The target was a DUF3630 domain-containing protein from Pseudoalteromonas, possibly a single domain of it: MTTKKLFSDHILITPVELPDDEEFELWATIYLHNDAISSLEFEQGADRHLMRFKFKNTPFNLNFEHYSQSIWINCDSQQDLNLLPELYSSL

The starting binder was an antibody Fv: VH: QVQLVQSGAEVKKPGASVKVSCKASGYTFTSYRIHWVRQAPGQGLEWMGYIKPKSGKASYHQNFKDRVTMTRDTSISTAYMELSRLRSDDTAVYYCARFGALPDTGEGSTIWGQGTTVTVSS VL: DIVMSQSPSSLSASVGDRVTITCKSSQSLDDEEYGYIALAWYQQKPGKSPKLLIYWASNLQSGVPDRFSGSGSGTDFTLTISSLQPEDFATYYCQQFRDGITFGQGTKLEIK

Co-folded model of the target and the binder:
């Protein structure tokens, strides 16, 4: 079961099985499948992958960084951090 | 429990090759990169590269690209690092590692093997 | 390669002291696109493999005592031990993972 932990400025995601870099897009699409989440846009880097999405019309990022093998959700604007706890609860 | 267990110490002559094994247990071997890092006596840590166990694809640091081969056998959850054309300055402890920066409710995010001492002497 | 420079190379301190170790990188470790800092701190005791203490410059790894803390951004980073304990005798390494992986040369902490 994928677990999650809320911090003041991000949500850390711990999958039961970490997706490989080639599997992340599909994994993220499934993980973010939620009526309150929309506008998924995938961006692929060499060792970093990003799924952009919206929650309550507010942009968020689901990130995967391969050297540390970390997956987390953040946002670009500090004012949008007030929605992070509500997003956390919806996942 | 999650662990990486490496093969035993090796003594080699210059010009030889060494192949170090790293057996994973307690987690899904194919989901995580295995990195190799070495440490010469009294020196710091030097990253050598990684292998992706699912595909078998590897990426090597430029300093080792011509002499290192990283492989794995998924049927026994084991990664390998082979270093060829050994020199005396290859004397070091060689570590395998699964890096991670995750907090963890139950699993270490970063796991290192115990290290394998390779001594290259005339 | 991104070069990592640690300071000091060694230091001696007493139990209860506040200890500060610094690390400088040749390039910024801030990943503005992904919103994290690609820096970690490790502790290594003699004869043992390294242990992760701090990730993303300031996040304490689970199971690490809260007397350890990390700070900094860009190219300048600090590891602090607020009240040194006897078990903190070790060598400490910073590690960047912004572009490949590079470690600092290490800081050996000796207990007086």
């Amino acid at each position: 079961m994928t677990t999650k932990k809320l911090f003041s400025d991000h949500i850390l995601i711990t999958p039961v099985e970490l997706p490989d870099d080639e599997e992340f897009e599909l994994w993220a699409t499934i993980y973010l499948h939620n009526d309150a989440i929309s506008s998924l846009e995938f961006e692929q880097g060499a060792d970093r992958h990003l799924m952009r999405f919206k929650f309550k019309n507010t942009p968020f990022n689901l990130n995967f960084e391969h050297y540390s093998q970390s997956i987390w959700i953040n946002c670009d604007s500090q004012q949008d951090l007030n929605l992070l706890p509500e997003l956390y609860s919806s996942l | 429990q999650v662990q990486l267990v490496q093969s035993g110490a090796e003594v080699k002559k210059p010009g030889a090759s060494v192949k170090v094994s790293c057996k994973a247990s307690g987690y899904t071997f194919t989901s995580y990169r295995i990195h190799w890092v070495r440490q010469a006596p009294g020196q710091g840590l030097e990253w050598m590269g990684y292998i992706k166990p699912k595909s078998g694809k590897a990426s090597y640091h430029q300093n080792f690209k011509d002499r290192v081969t990283m492989t794995r056998d998924t049927s026994i959850s084991t990664a390998y690092m082979e270093l060829s054309r050994l020199r005396s300055d290859d004397t070091a402890v060689y570590y395998c590692a699964r890096f991670g920066a995750l907090p963890d409710t139950g699993e270490g995010s970063t796991i290192w093997g115990q290290g394998t001492t390779v001594t290259v002497s005339s | 390669d991104i070069v990592m420079s640690q300071s000091p190379s060694s230091l001696s301190a007493s139990v209860g002291d506040r200890v500060t170790i610094t690390c400088k990188s040749s390039q910024s470790l801030d990943d503005e696109e992904y919103g994290y800092i690609a820096l970690a701190w490790y502790q290594q005791k003699p004869g043992k493999s390294p242990k992760l203490l701090i990730y993303w410059a300031s996040n304490l790894q689970s199971g690490v005592p809260d007397r350890f803390s990390g700070s900094g951004s860009g190219t300048d980073f600090t590891l602090t031990i607020s009240s040194l304990q006897p078990e903190d005798f070790a060598t400490y390494y910073c590690q960047q993972f912004r572009d490949g992986i590079t470690f600092g040369q290490g800081t050996k902490l000796e207990i007086k």

Binder residues carry the prefix H: (heavy chain) or L: (light chain), target residues have no prefix, and numbering is sequential along each chain. All structures were computed, so every effect on binding is a prediction rather than a measurement.

The heavy chain faced an acidic stretch from Asp20 to Glu23 and the turn from His66 to Gln69. The light chain lay across a sheet bearing Glu43, Arg48, Leu50, Asn63, Glu65 and Trp72. Each variant was made from and compared with the working design, the best one so far.

Variant 1 combined H:S31Y, H:A101H, L:Y34N and L:R98Q, and ranked far lower than the start. H:Ser31 had hydrogen-bonded to the Leu18 backbone, and L:Tyr34 had rested against Arg48, His49, Leu50 and Asn63. The mutant could not be placed reliably on the target, leaving no new contacts to interpret.

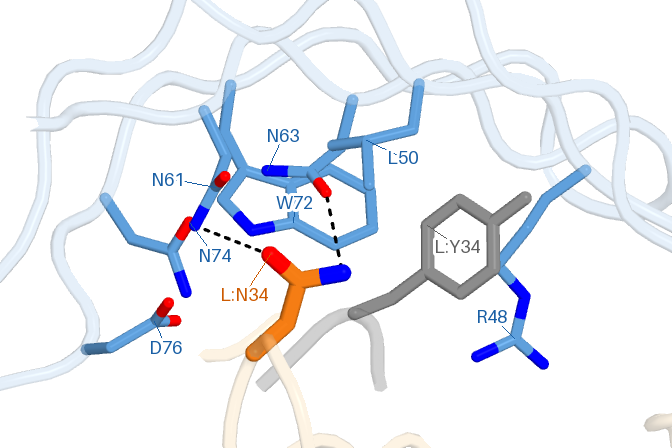
L:Y34N near Arg48, Leu50 and Asn63, with the old side chain gray, the new one orange and target residues blue. Dashes in these pictures mark polar contacts in a single prediction; the text goes by what most predictions agree on, which may be fewer bonds.

Variant 2, H:P103D alone, was a better predicted binder and became the working design. In CDR-H3, proline had grazed Thr14, and aspartate only brushed Leu12 and Thr14, while a backbone hydrogen bond between H:Gly100 and Ser68 disappeared. These contacts did not explain the gain, although a salt bridge to Lys5 in later models suggested charge attraction.

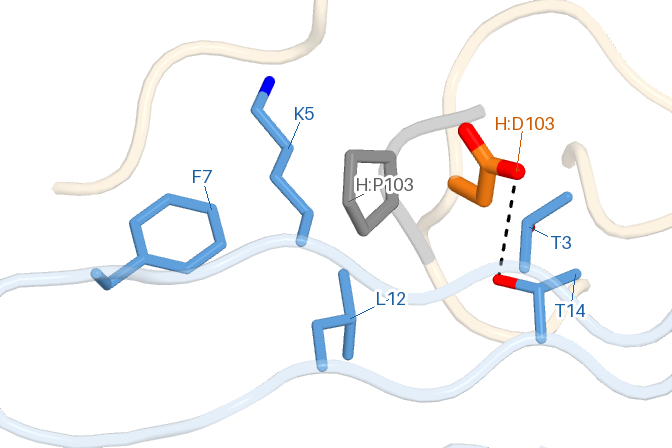
H:P103D near Lys5, Leu12 and Thr14.

With H:R33Y, H:G100N, H:A101I and L:E33K in variant 3, the modelled interaction became much stronger. H:Tyr33 replaced a salt bridge to Asp21 with hydrogen bonds to its side chain and backbone, and packed against Asp20. Where glycine and alanine had made little contact, H:Asn100 bonded to Gln69 and the Ser68 backbone, and H:Ile101 met Ser68 through packing and a backbone bond. L:Lys33 turned a like-charge pairing with Glu43 into a salt bridge. Any of these could have helped, and all four mutations were kept.

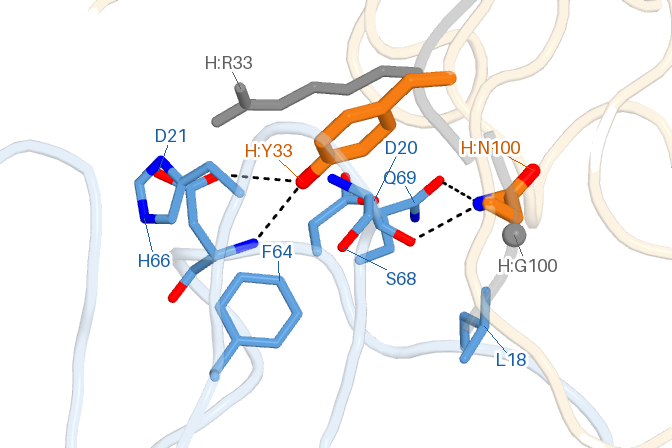
H:R33Y and H:G100N with Asp20, Asp21, Ser68 and Gln69.

Variant 4 introduced H:H35Q, L:Y34N and the framework mutation L:Y55A, and underperformed badly in silico. H:Gln35 lost histidine's bond to the Tyr67 backbone, and L:Ala55 gave up marginal contact with Phe7 and Leu12. L:Asn34 touched Asn63 and Trp72 but no longer covered Arg48, His49 or Leu50, probably because it was too short. The variant was discarded.

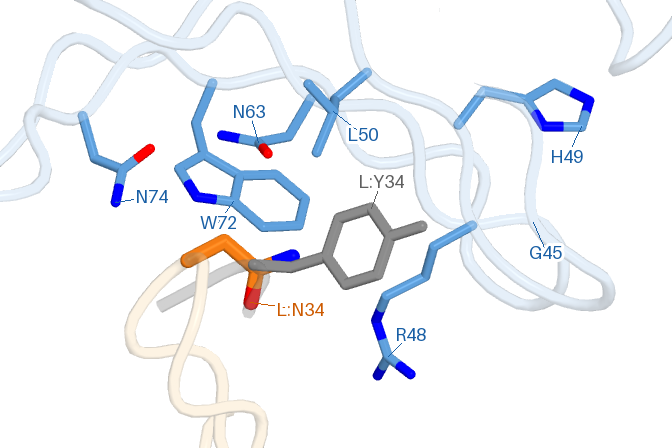
L:Y34N among Arg48, His49, Leu50, Asn63 and Trp72.

L:D99V, in variant 5, left the ranking about level and was not kept. It removed a negative charge near Asp47, but valine only skimmed Arg48 and Tyr67, suggesting that the repulsion had cost little.

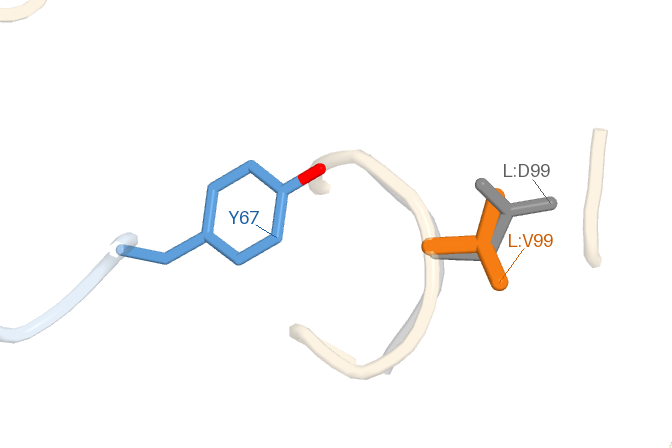
L:D99V beside Tyr67.

Variant 6, L:D31Q, was a comparable predicted binder, and the working design stood. A salt bridge to Arg48 dwindled to a glancing contact, and L:Tyr34 lost its hydrogen bond to the Arg48 backbone. Neither interaction appeared essential here.

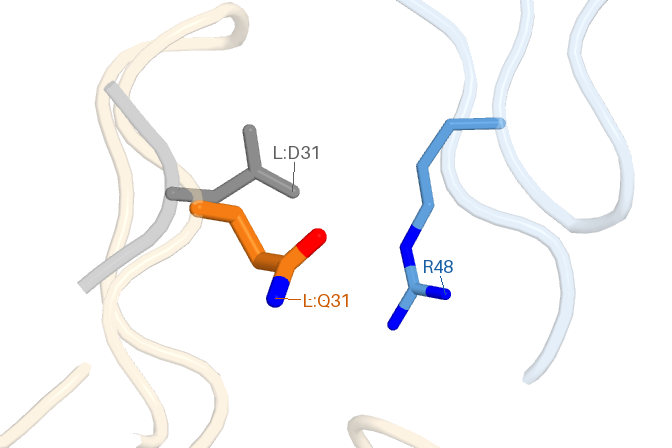
L:D31Q beside Arg48.

Variant 7 carried H:Y32Q, H:Y33H, H:D103F and L:Y36W, and was rejected as a much poorer predicted binder. H:Gln32 still packed against Leu18, but H:His33 bonded to Asp20 instead of Asp21, and H:Phe103 forfeited the salt bridge to Lys5. L:Trp36 lay against Arg48 without tyrosine's hydrogen bond. The loss of polar partners for these charged residues was a plausible cause.

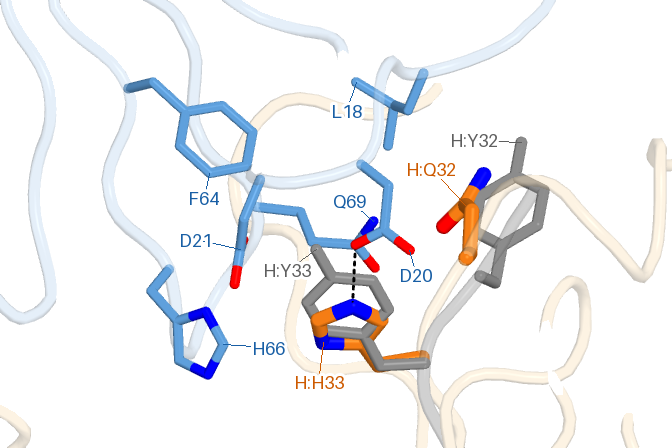
H:Y33H and H:Y32Q with Leu18, Asp20, Asp21 and Gln69.

H:K57R, H:L102H, L:D99S and L:G100E made variant 8, which performed about as well as the working design and was set aside. H:Arg57 preserved the salt bridge to Glu22, and L:Glu100 the backbone-mediated bond to Tyr67. H:His102 retained Thr14 but not Leu18, while L:Ser99 removed the charge near Asp47. Much of the chemistry was thus conserved.

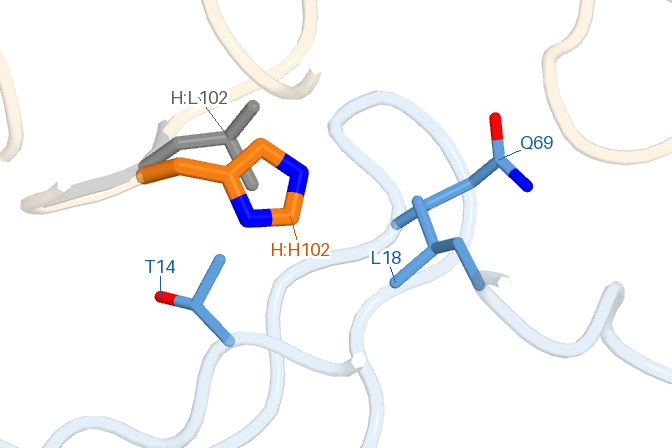
H:L102H near Thr14, Leu18 and Gln69.

In variant 9, H:K54Y, H:D103M, H:D104T and L:Y34Q greatly weakened the modelled interaction, and none was retained. The first two removed salt bridges to Glu23 and Lys5, whereas position H:104 had no stable contact before or after. L:Gln34 reached Arg48, Asn63 and the His49 backbone but left Leu50 uncovered. Both charge pairing and packing probably suffered.

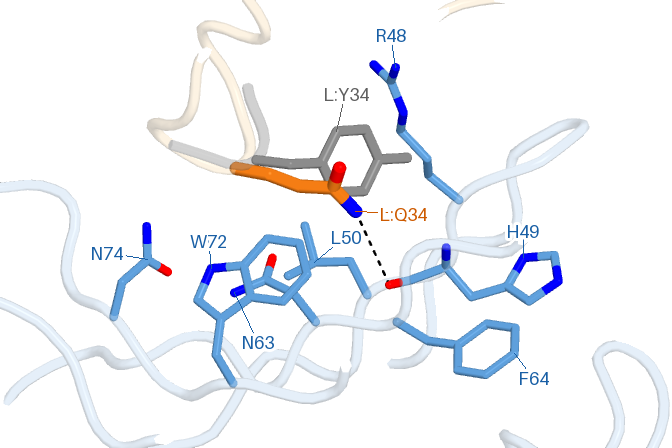
L:Y34Q among Arg48, His49, Leu50 and Asn63.

Variant 10, with H:K52R, H:I101S and L:Y34F, ranked far lower and was dropped. H:Arg52 kept the salt bridge to Asp21, but H:Ser101 lost the packing and backbone bond with Ser68. L:Phe34 preserved the ring contacts without the hydrogen bond to the Arg48 backbone. Since that bond had vanished harmlessly in variant 6, its loss alone seemed an insufficient explanation.

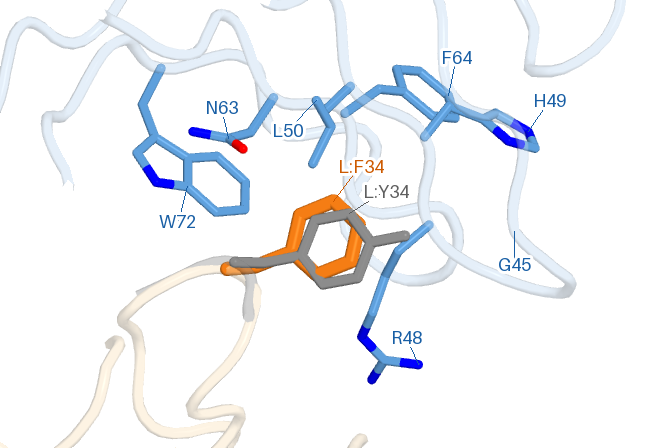
L:Y34F with Arg48, His49, Leu50 and Trp72.

The single mutation H:N100L made variant 11 a poorer predicted binder, so asparagine stayed. Leucine, similar in size but nonpolar, could not reproduce the hydrogen bonds to Gln69 and the Ser68 backbone, and made only faint contact. This position appeared to favor a polar group able to engage the turn.

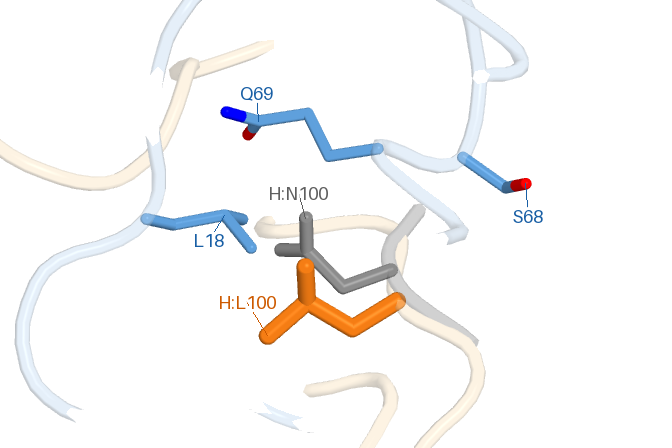
H:N100L near Leu18, Ser68 and Gln69.

Variant 12 combined H:L102S, L:N59Y and L:R98M, and outperformed the working design in silico. L:Tyr59 packed against Phe7 and His10, which asparagine had scarcely reached, and hydrogen-bonded to Asp9. L:Met98 kept its backbone bond to Arg48 while removing a neighboring positive charge. These gains may have outweighed the packing on Thr14 and Leu18 that H:Ser102 surrendered. All three mutations were carried forward.

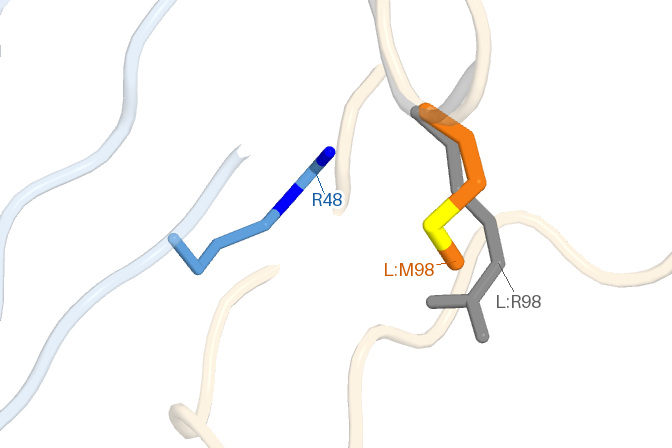
L:R98M beside Arg48.

L:Y34Q, L:Y36W and L:I101Y placed variant 13 far lower in the ranking, and it was not adopted. L:Gln34 gained a bond to Asn63 but lost His49, and L:Trp36 lost the hydrogen bond to Arg48. L:Tyr101 bonded to the Tyr67 backbone as H:His35 released it, and H:Asn100 lost its bond to Gln69. The bulkier residues may have disturbed the fit around the turn.

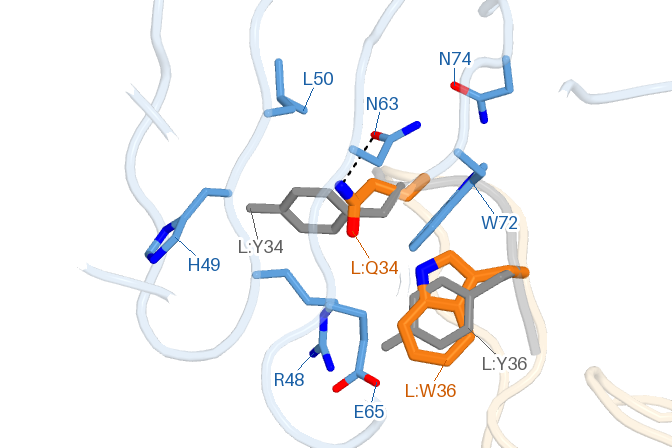
L:Y34Q and L:Y36W with Arg48, His49, Asn63, Glu65 and Trp72.

Variant 14, comprising H:Y33R, H:F99Y, L:Y34F and L:F97Y, had a much weaker modelled interaction and was discarded. H:Arg33 still met His66 and Gln69 but gave up Asp20 and the Asp21 backbone. Both new tyrosines packed against Ser68, although L:Tyr97 lacked the backbone bond to Arg48. L:Phe34 kept its packing but lost a backbone bond to Trp72. The added contacts apparently failed to offset these losses.

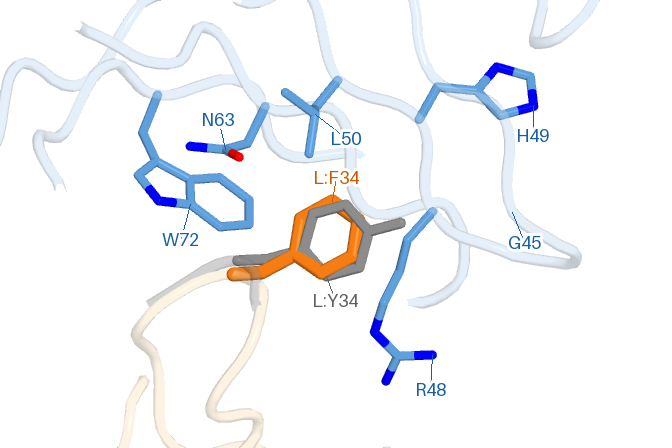
L:Y34F among Arg48, Leu50, Asn63 and Trp72.

Variant 15 introduced H:Y32A, L:Y36I, L:A38L and L:F97T, ranked higher and became the working design. L:Leu38 packed against Arg48 and Glu65, where alanine had made no lasting contact. L:Ile36 and L:Thr97 withdrew from Glu65 but retained Trp72 and Tyr67, respectively, so removing two rings may have made room for leucine. H:Ala32 largely released Leu18, which H:Asn100 now contacted.

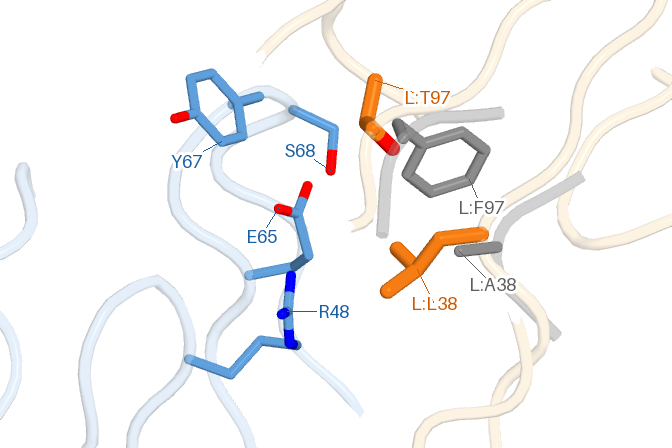
L:F97T and L:A38L with Arg48, Glu65, Tyr67 and Ser68.

With H:F99Y, H:S102P, L:Y34F and L:L38A, variant 16 underperformed by a wide margin in silico and was rejected. L:Ala38 lost the packing on Arg48 and Glu65, and H:Pro102 loosened contact with Thr14. L:Phe34 again lacked the bond to the Arg48 backbone, while position H:99 remained marginal. Reduced packing probably contributed, though no mutation was isolated.

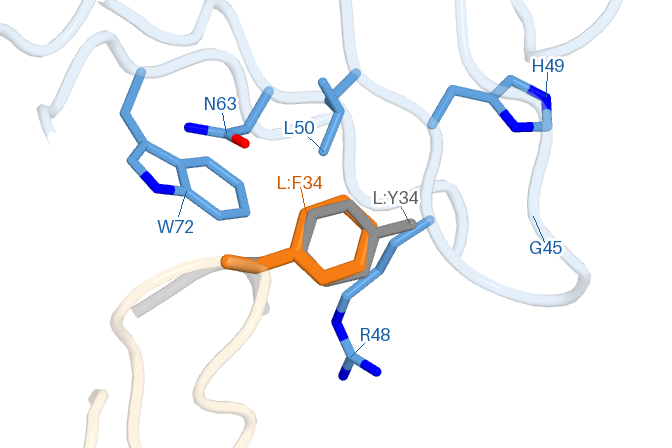
L:Y34F near Gly45, Arg48, His49 and Leu50.

Variant 17 joined H:T105E to the reversions L:I36Y, L:T97F and L:M98R, giving a far poorer predicted binder that was not kept. Position H:105 stayed clear of the target, and L:Tyr36 touched Trp72 as isoleucine had. L:Phe97 and L:Arg98 both lost backbone bonds to Arg48, and the arginine restored a like charge there. L:Phe97 also took over Glu65 from L:Leu38, suggesting competition for space.

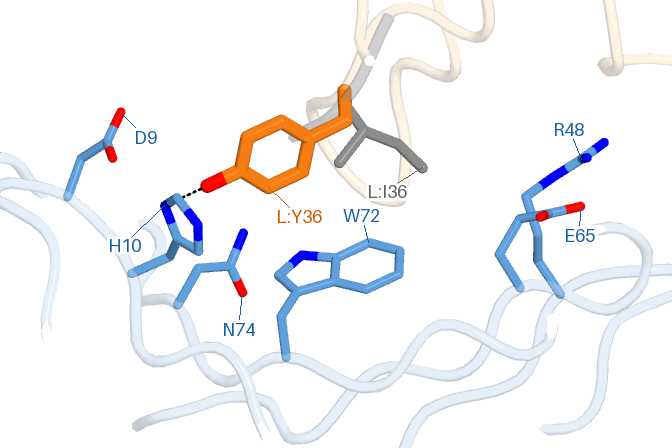
L:I36Y near Arg48, Glu65 and Trp72.

The best design overall was variant 15, which ranked far higher than the start and had a confidently predicted interface: VH: QVQLVQSGAEVKKPGASVKVSCKASGYTFTSAYIHWVRQAPGQGLEWMGYIKPKSGKASYHQNFKDRVTMTRDTSISTAYMELSRLRSDDTAVYYCARFNISDDTGEGSTIWGQGTTVTVSS VL: DIVMSQSPSSLSASVGDRVTITCKSSQSLDDEKYGIILLAWYQQKPGKSPKLLIYWASYLQSGVPDRFSGSGSGTDFTLTISSLQPEDFATYYCQQTMDGITFGQGTKLEIK

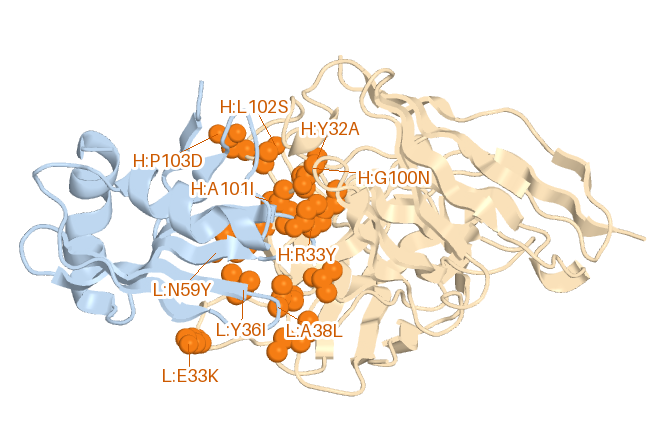
The whole final complex, with the target pale blue, the binder pale orange and side chains that differ from the start as orange spheres.

On the heavy chain, the predictions favored polar and charge complementarity: H:Tyr33 against Asp20, Asp21 and His66, lysines at H:52, H:54 and H:57 facing the acidic helix, H:Asn100 bonding to Ser68 and Gln69, and H:Asp103 near Lys5. Only the last two were supported by single mutations.

On the light chain, they favored L:Tyr34 spread across the sheet, a positive L:Lys33 opposite Glu43 and an aromatic L:Tyr59 against Phe7 and His10. Around Arg48 and Glu65, they preferred L:Leu38 with compact neighbors at L:36 and L:97 and an uncharged residue at L:98. They argued against leucine at H:100, tryptophan at L:36, a positive charge beside Arg48 and, most consistently, replacing L:Tyr34. Every variant with asparagine, glutamine or even phenylalanine there ranked far lower, although each also carried other mutations.